# A helical minibinder against a bacterial Schlafen AlbA-2 domain-containing protein

The starting design was an 87-residue, three-helix minibinder that laid its second helix across the target, a bacterial Schlafen AlbA-2 domain-containing protein.

Target sequence: MIISALHTLIATGESLTLELKKSTAEKDRACRTLCAFANGGGGQVVFGVTPAGKIVGQMVTDRTLEELAQEFQGFEPPLFPQLQRVPVTVGMEVGLEVLLIRVERATHAPVSFRGIPCRSTPTS

Starting binder: MSPSAAARFRRDARFAMRLYREIRRLHAELPEAASTRDLIRRKHRIHTLAAIVLSRPDLVSPAIVRELRALAAKVKREALRLIGELQ

Here is the predicted structure of the unmutated complex.
């Protein structure tokens, strides 16, 4: 994914299919949202973007990715998230990224996360 | 390219290769699953690690990228066969 496509995605705003998170520090809440997306029509979570749509980026390290992989073990039945990493420059800071996590609608619903069923919220 | 960018790239590439080796190990060990539930969790682990590597396909060889992109279908077929043997 290129930076122009990222801006287009963010401009659509948070919805039943898109959630924006400042960083992977919110990975537990993000996985609850991904679970809800999977029980609905699918969707994605974007790390490194504020809810207002401002790209702030984050460092994505081996630990970041290992901890995400650990979190994904909490889906029951298992989900198969797709990951994309988009390099961004914020002010004078380099080496920052935006991390996109996408899930498709689950065919073996309902999905739970760490034993908690996550309903889709009909708000269209 | 700055020396710090090159150092980050090398660290990321080493991590991607470590994950690829783990994927290979998990795949080879797939028949060792003790139950259908264990098999499904092993399959899920393989797919999660592959997704992480494929999030930066520039960090590994094109041959590894092609292998990992084909791996999901291959592991699914193997898991279905193994589930039949467990039952």
């Amino acid at each position: 994914m290129i930076i122009s496509a990222l801006h287009t995605l963010i401009a659509t705003g948070e919805s039943l299919t898109l959630e924006l998170k400042k960083s992977t520090a919110e990975k537990d809440r993000a996985c609850r949202t991904l679970c809800a997306f999977a029980n609905g029509g699918g969707g994605q979570v974007v790390f490194g973007v504020t809810p207002a749509g401002k790209i702030v980026g984050q460092m994505v390290t081996d630990r970041t990715l290992e901890e995400l992989a650990q979190e994904f073990q909490g889906f029951e039945p298992p989900l198969f998230p797709q990951l994309q990493r988009v390099p961004v420059t914020v002010g004078m800071e380099v080496g920052l990224e935006v991390l996109l996590i996408r899930v498709e609608r689950a065919t073996h619903a309902p999905v739970s996360f760490r034993g908690i069923p996550c309903r889709s919220t009909p708000t269209s | 390219m700055s020396p710090s960018a090159a150092a980050r790239f090398r660290r990321d590439a080493r991590f991607a290769m470590r994950l690829y080796r783990e994927i290979r190990r998990l795949h080879a060990e797939l028949p060792e699953a003790a139950s259908t539930r264990d098999l499904i969790r092993r399959k899920h682990r393989i797919h999660t690690l592959a997704a992480i590597v494929l999030s930066r396909p520039d960090l590994v060889s094109p041959a590894i990228v092609r292998e990992l992109r084909a791996l999901a279908a291959k592991v699914k077929r193997e898991a279905l066969r193994l589930i039949g043997e467990l039952q």

Binder helix 2 ran from the target's loop around P78 and F80, past a helix carrying L65, A69 and F72, to a strand carrying L83 and R85. Binder helix 1 added F15 and R18 beside the target's acidic D62 and E66. All structures here were modelled, and every statement about binding is a prediction drawn from the modelled interface, with nothing measured.

## Helices 1 and 2 against the target

The D12Y variant was predicted to bind far worse than the start. On binder helix 1, D12 had sat near the target's D62, a pairing of like charges. Tyrosine removed that charge but added a bulky ring that may have been hard to accommodate, and the complex could not be modelled with confidence.

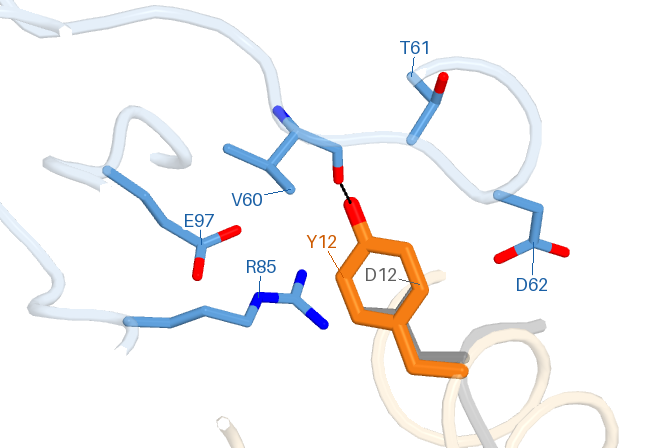
D12Y near target D62 and R85, with the old side chain in gray, the new one in orange and target residues in blue. Throughout, dashed lines are the polar contacts of just the one model drawn; the text counts only contacts that most of the models share.

With R41H, in binder helix 2, predicted binding was weaker. The arginine had only grazed the target's Q73, and the histidine variant found no reliable pose. So faint a contact explained little, although a shorter, mostly neutral side chain would plausibly suit the nearby acidic target residue E76 less well.

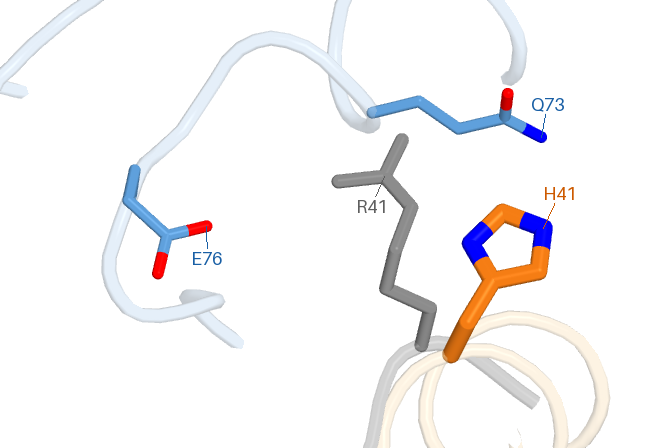
R41H beside target Q73 and E76.

H44T, one turn along, made predicted binding far weaker. The binder's H44 had packed against target F72, Q73, P78 and F80, and formed hydrogen bonds to Q73 and the backbone of L79. Threonine was probably too short to reach those partners, and no dependable pose emerged.

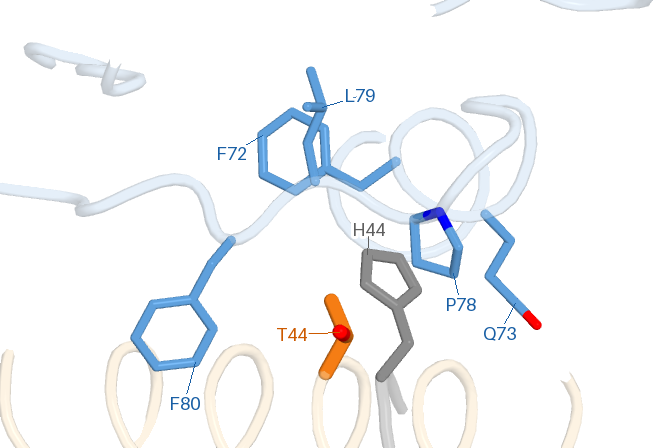
H44T among target F72, Q73, P78, L79 and F80.

S55G left predicted binding about the same. At the end of binder helix 2, the serine had rested on target L83 and R85. Glycine instead made a backbone-to-backbone hydrogen bond with R85, while binder R8 gained contact with target G95. These changes may have offset one another, and serine stayed.

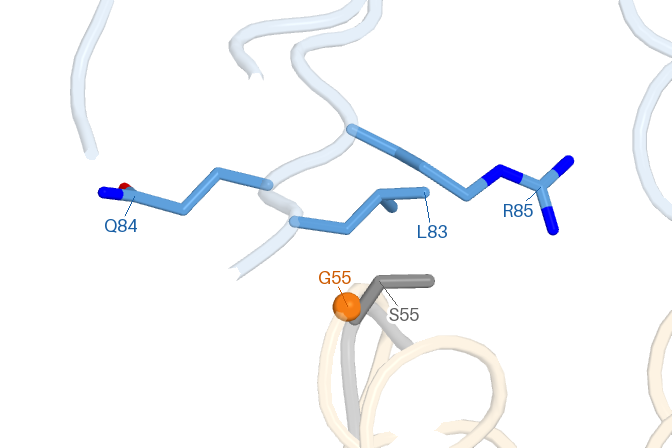
S55G beside target L83, Q84 and R85.

## Binder helix 3 and the central contacts

The L80E variant, altered in binder helix 3, was predicted to bind far better and became the current lead. Neither leucine nor glutamate touched the target consistently in these models. The gains appeared elsewhere: binder S55 packed against target Q84, and binder R56 formed a salt bridge with target E97. The mutation may have changed how the helices settled, but its own contacts did not explain the result.

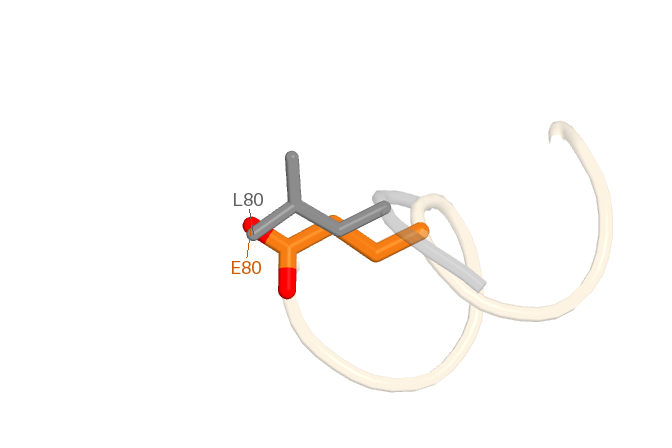
L80E, with no target residue close enough to be drawn.

Adding H44Q made predicted binding stronger, and the mutation was carried forward with L80E. Glutamine kept histidine's packing on target P78 and F80 and its hydrogen bond to the L79 backbone, but left F72. Binder R41 gained contact with P78, while S55 lost target L83 and Q84, and the R56 bridge to E97 disappeared. Unlike threonine, glutamine presumably had the length to place a polar group at the loop, though the contacts did not show why it surpassed histidine.

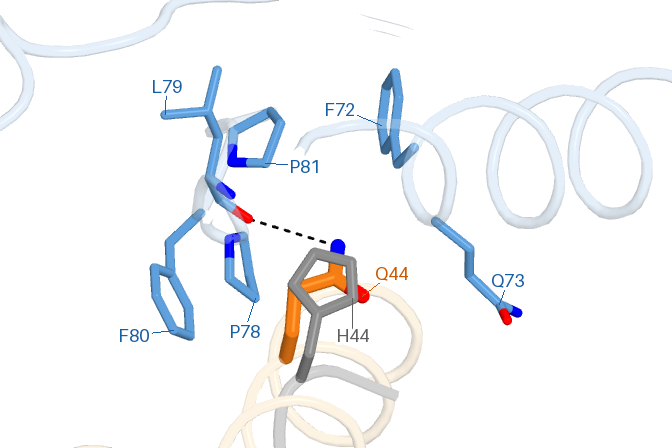
H44Q among target F72, Q73, P78, L79, F80 and P81.

For I40M, predicted binding was far weaker than for the current lead. Both side chains, on binder helix 2, packed against the target's P78, so the contacts offered no clear cause. A compact, branched isoleucine may simply have fitted the proline ring better than a flexible methionine.

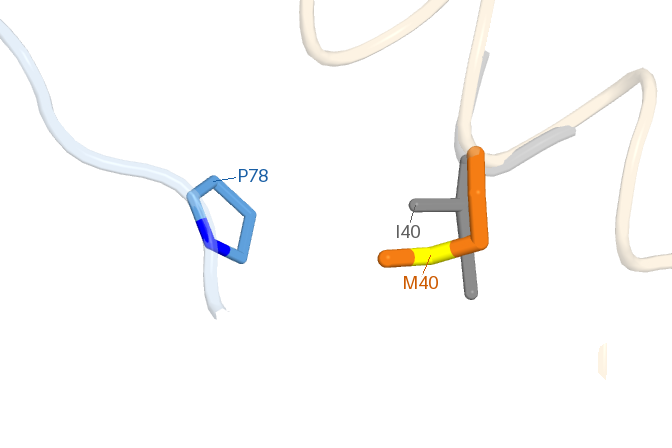
I40M beside target P78, with the old binder laid onto the new pose.

F15Y, in binder helix 1, was predicted to bind better and joined L80E and H44Q in the current lead. Tyrosine kept the ring's contacts with target D62 and L65 but lost E66. Binder S55 regained target L83 and Q84 and made a backbone hydrogen bond with R85. In exchange, binder K43 left target F80, and binder Q44 and H47 lost hydrogen bonds to that loop's backbone. A hydroxyl-bearing ring may have suited this partly polar patch, although the change was spread across the interface.

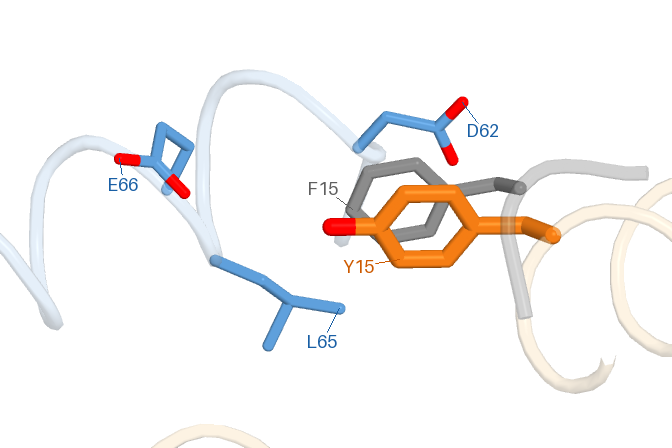
F15Y against target D62, L65 and E66.

## Around the target's F80 and H108 loops

The K76A variant was predicted to bind far worse. From binder helix 3, the lysine had packed on target F80 and formed a salt bridge with E104, whereas alanine made no lasting contact. Binder K43 and Q44 recovered their loop contacts, but S55 lost its hold on target Q84 and the R85 backbone, and the R56 bridge to E97, present again in the current lead, broke. Lysine's length and charge both seemed useful here.

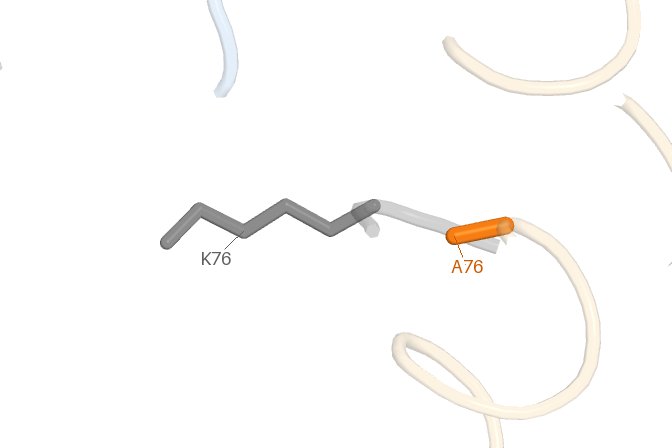
K76A, with the old binder laid onto the new pose and no target residue near enough to show.

Q87L, at the binder's C-terminus, gave far weaker predicted binding. Glutamine had only brushed the target's H108. Leucine made no persistent contact, and the binder adopted a different pose. Losing such a marginal contact hardly accounted for so large an effect.

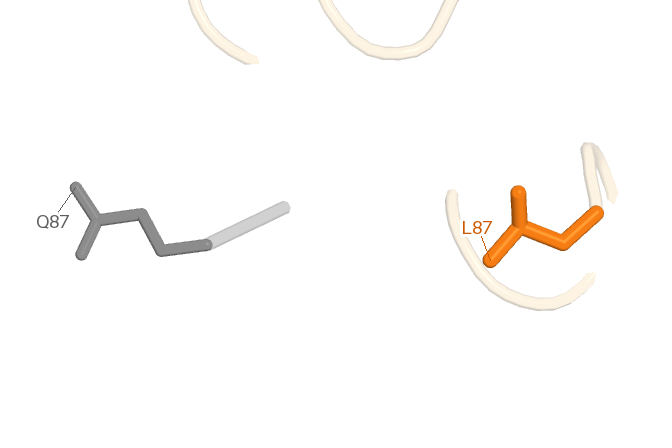
Q87L, with the old binder laid onto the new pose and no target residue within drawing range.

With E80D, predicted binding was far weaker. In the current lead, the binder's E80 had come to pack on the target's F80 and make a backbone hydrogen bond to H108. Aspartate kept the charge but was one carbon shorter, and no convincing pose was found. Negative charge alone therefore seemed insufficient at this position.

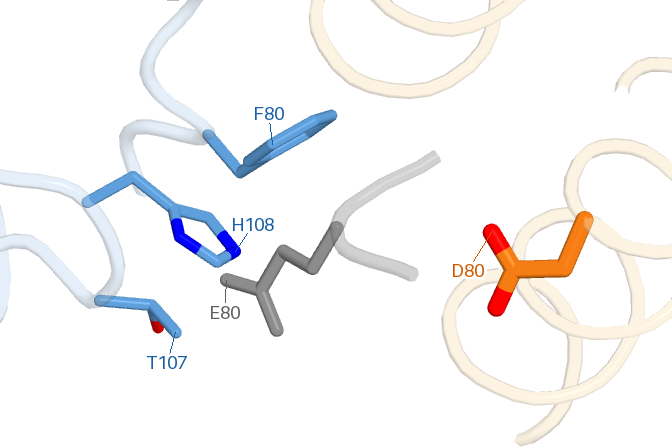
E80D near target F80, T107 and H108, with the variant laid onto the earlier design's pose.

T48F, in the middle of binder helix 2, was predicted to bind far worse. Threonine had fitted against target A69 and F72. Phenylalanine kept both and also reached L83, but the pose shifted: binder R41 lost target P78, and S55 lost Q84 and its hydrogen bond to R85. The large ring probably acted as a wedge, adding contact locally while disturbing it on either side.

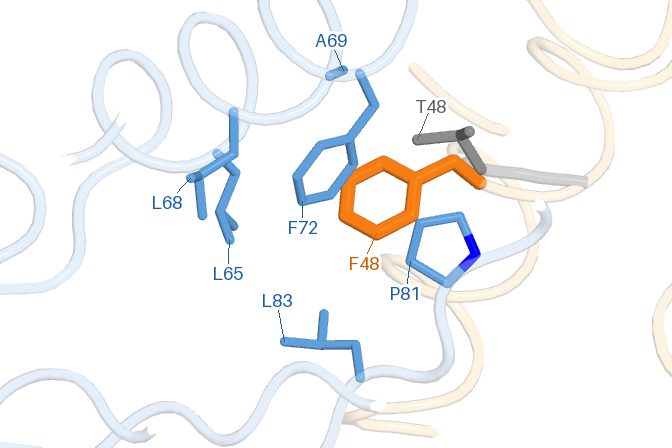
T48F among target L65, L68, A69, F72, P81 and L83.

Restoring the original leucine with E80L made predicted binding weaker. The binder's contacts from this position to target F80 and H108 vanished, and the pose changed. Taken with the aspartate variant, this suggested that the position benefited from glutamate's combination of reach and polarity.

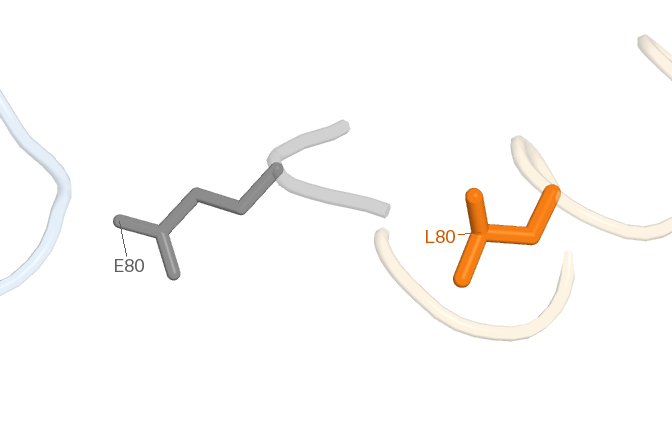
E80L, with the old binder laid onto the new pose and no target residue close enough to appear.

The I83F variant was predicted to bind about as well as the current lead. On binder helix 3, isoleucine had touched target P77, P78 and H108. Phenylalanine kept P77 and H108 but lost P78, while binder E80 picked up target T107. This site appeared to accept either hydrophobic shape, and isoleucine was retained.

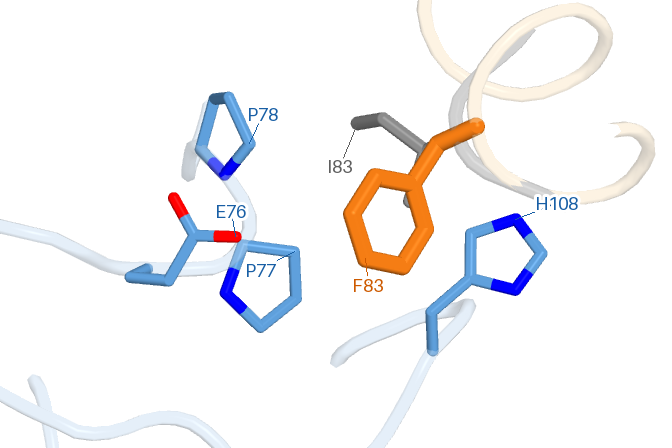
I83F beside target E76, P77, P78 and H108.

## Charged positions along the rim

D12L left predicted binding essentially unchanged and was not kept. In the current lead, the binder's D12 made only glancing contact with target R85, and leucine did the same. The acid therefore seemed dispensable. Tyrosine's earlier result may have reflected its bulk, though it was tried on a different background.

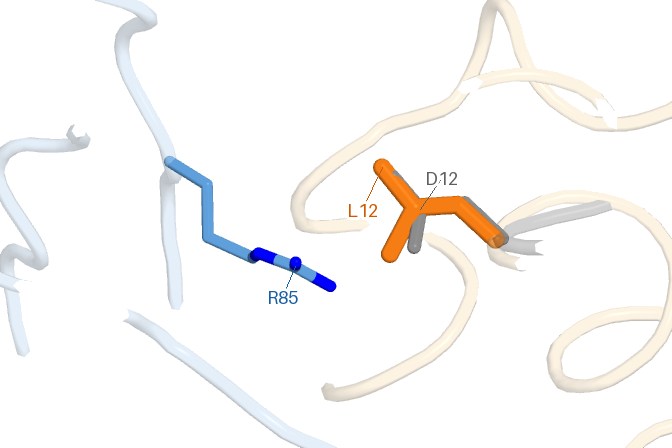
D12L near target R85.

For R41W, predicted binding was far weaker. The binder's R41, once peripheral, now formed hydrogen bonds to the backbone of target Q73 and F75, made a salt bridge with E76 and packed on P78. Tryptophan held none of these contacts, and the binder sat differently. As with histidine, a ring seemed a poor substitute for a long, positively charged side chain with several hydrogen-bond donors.

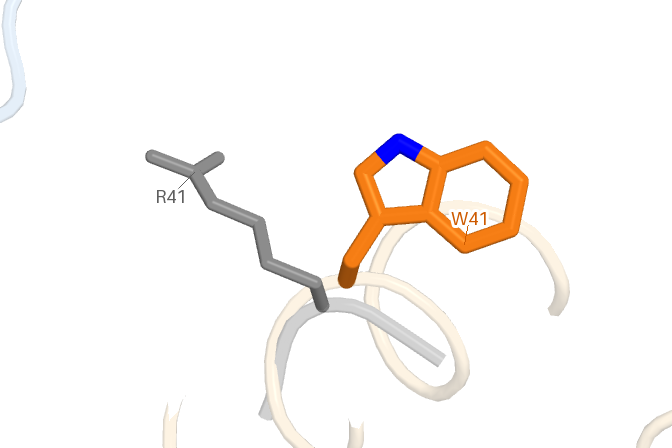
R41W, with the old binder laid onto the new pose and no target residue near enough to be drawn.

The K76D variant was predicted to bind far worse. It replaced the binder lysine that lay on target F80 and paired with E104, and it yielded no trustworthy pose. Aspartate, like alanine, lacked the reach and positive charge, and it could also have been repelled by E104.

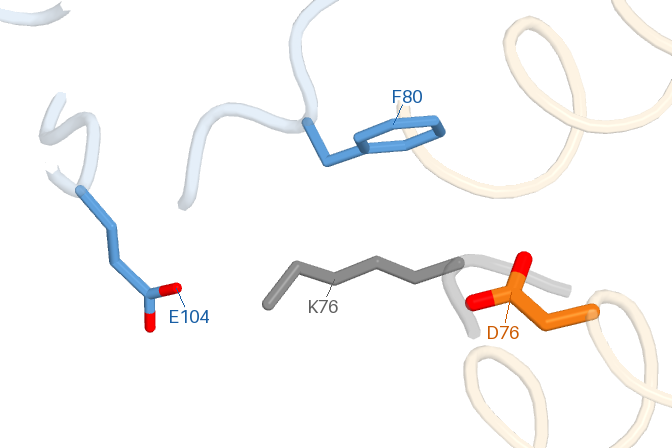
K76D near target F80 and E104, with the variant laid onto the earlier design's pose.

## What the target wants from a binder

The best design combined F15Y, H44Q and L80E. It was predicted to bind far better than the start, and its interface was modelled with confidence.

Final binder: MSPSAAARFRRDARYAMRLYREIRRLHAELPEAASTRDLIRRKQRIHTLAAIVLSRPDLVSPAIVRELRALAAKVKREAERLIGELQ

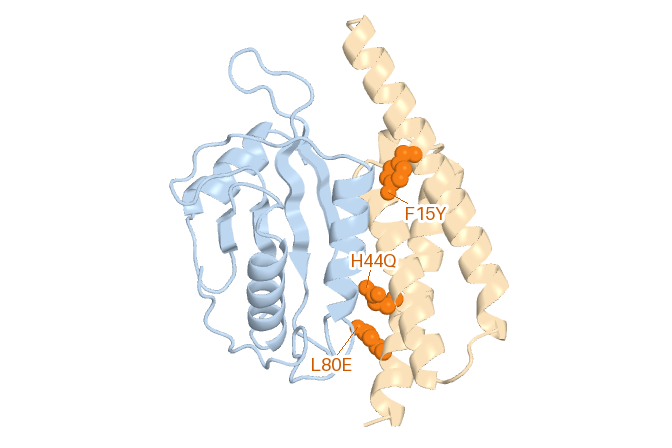
The final complex, with the target in pale blue, the binder in pale orange and the side chains that differ from the start as orange spheres.

The predictions favored a binder that surrounded the target's loop from P77 to F80. Binder I40, R41, Q44 and H47 met it from helix 2, and K76, A79, E80 and I83 from helix 3. Within that set, they favored isoleucine at 40, a long polar side chain at 44 and glutamate at 80, while 83 accepted either isoleucine or phenylalanine. Against the target's helix, they preferred tyrosine at binder position 15 and a small side chain at 48.

Long basic side chains were favored opposite the target's acids, notably binder R41 at E76 and K76 at E104. Binder R18, R37, R45 and R56 added modelled salt bridges to target D62, E76, E66 and E97, respectively, though none was mutated.

The predictions argued against short side chains at binder positions 44, 76 and 80, the rings tried at 12, 41 and 48, methionine at 40 and leucine at 80 or 87. Overall, they favored side chains with the reach and polarity to meet the target's loops while leaving helix 2 seated along its length.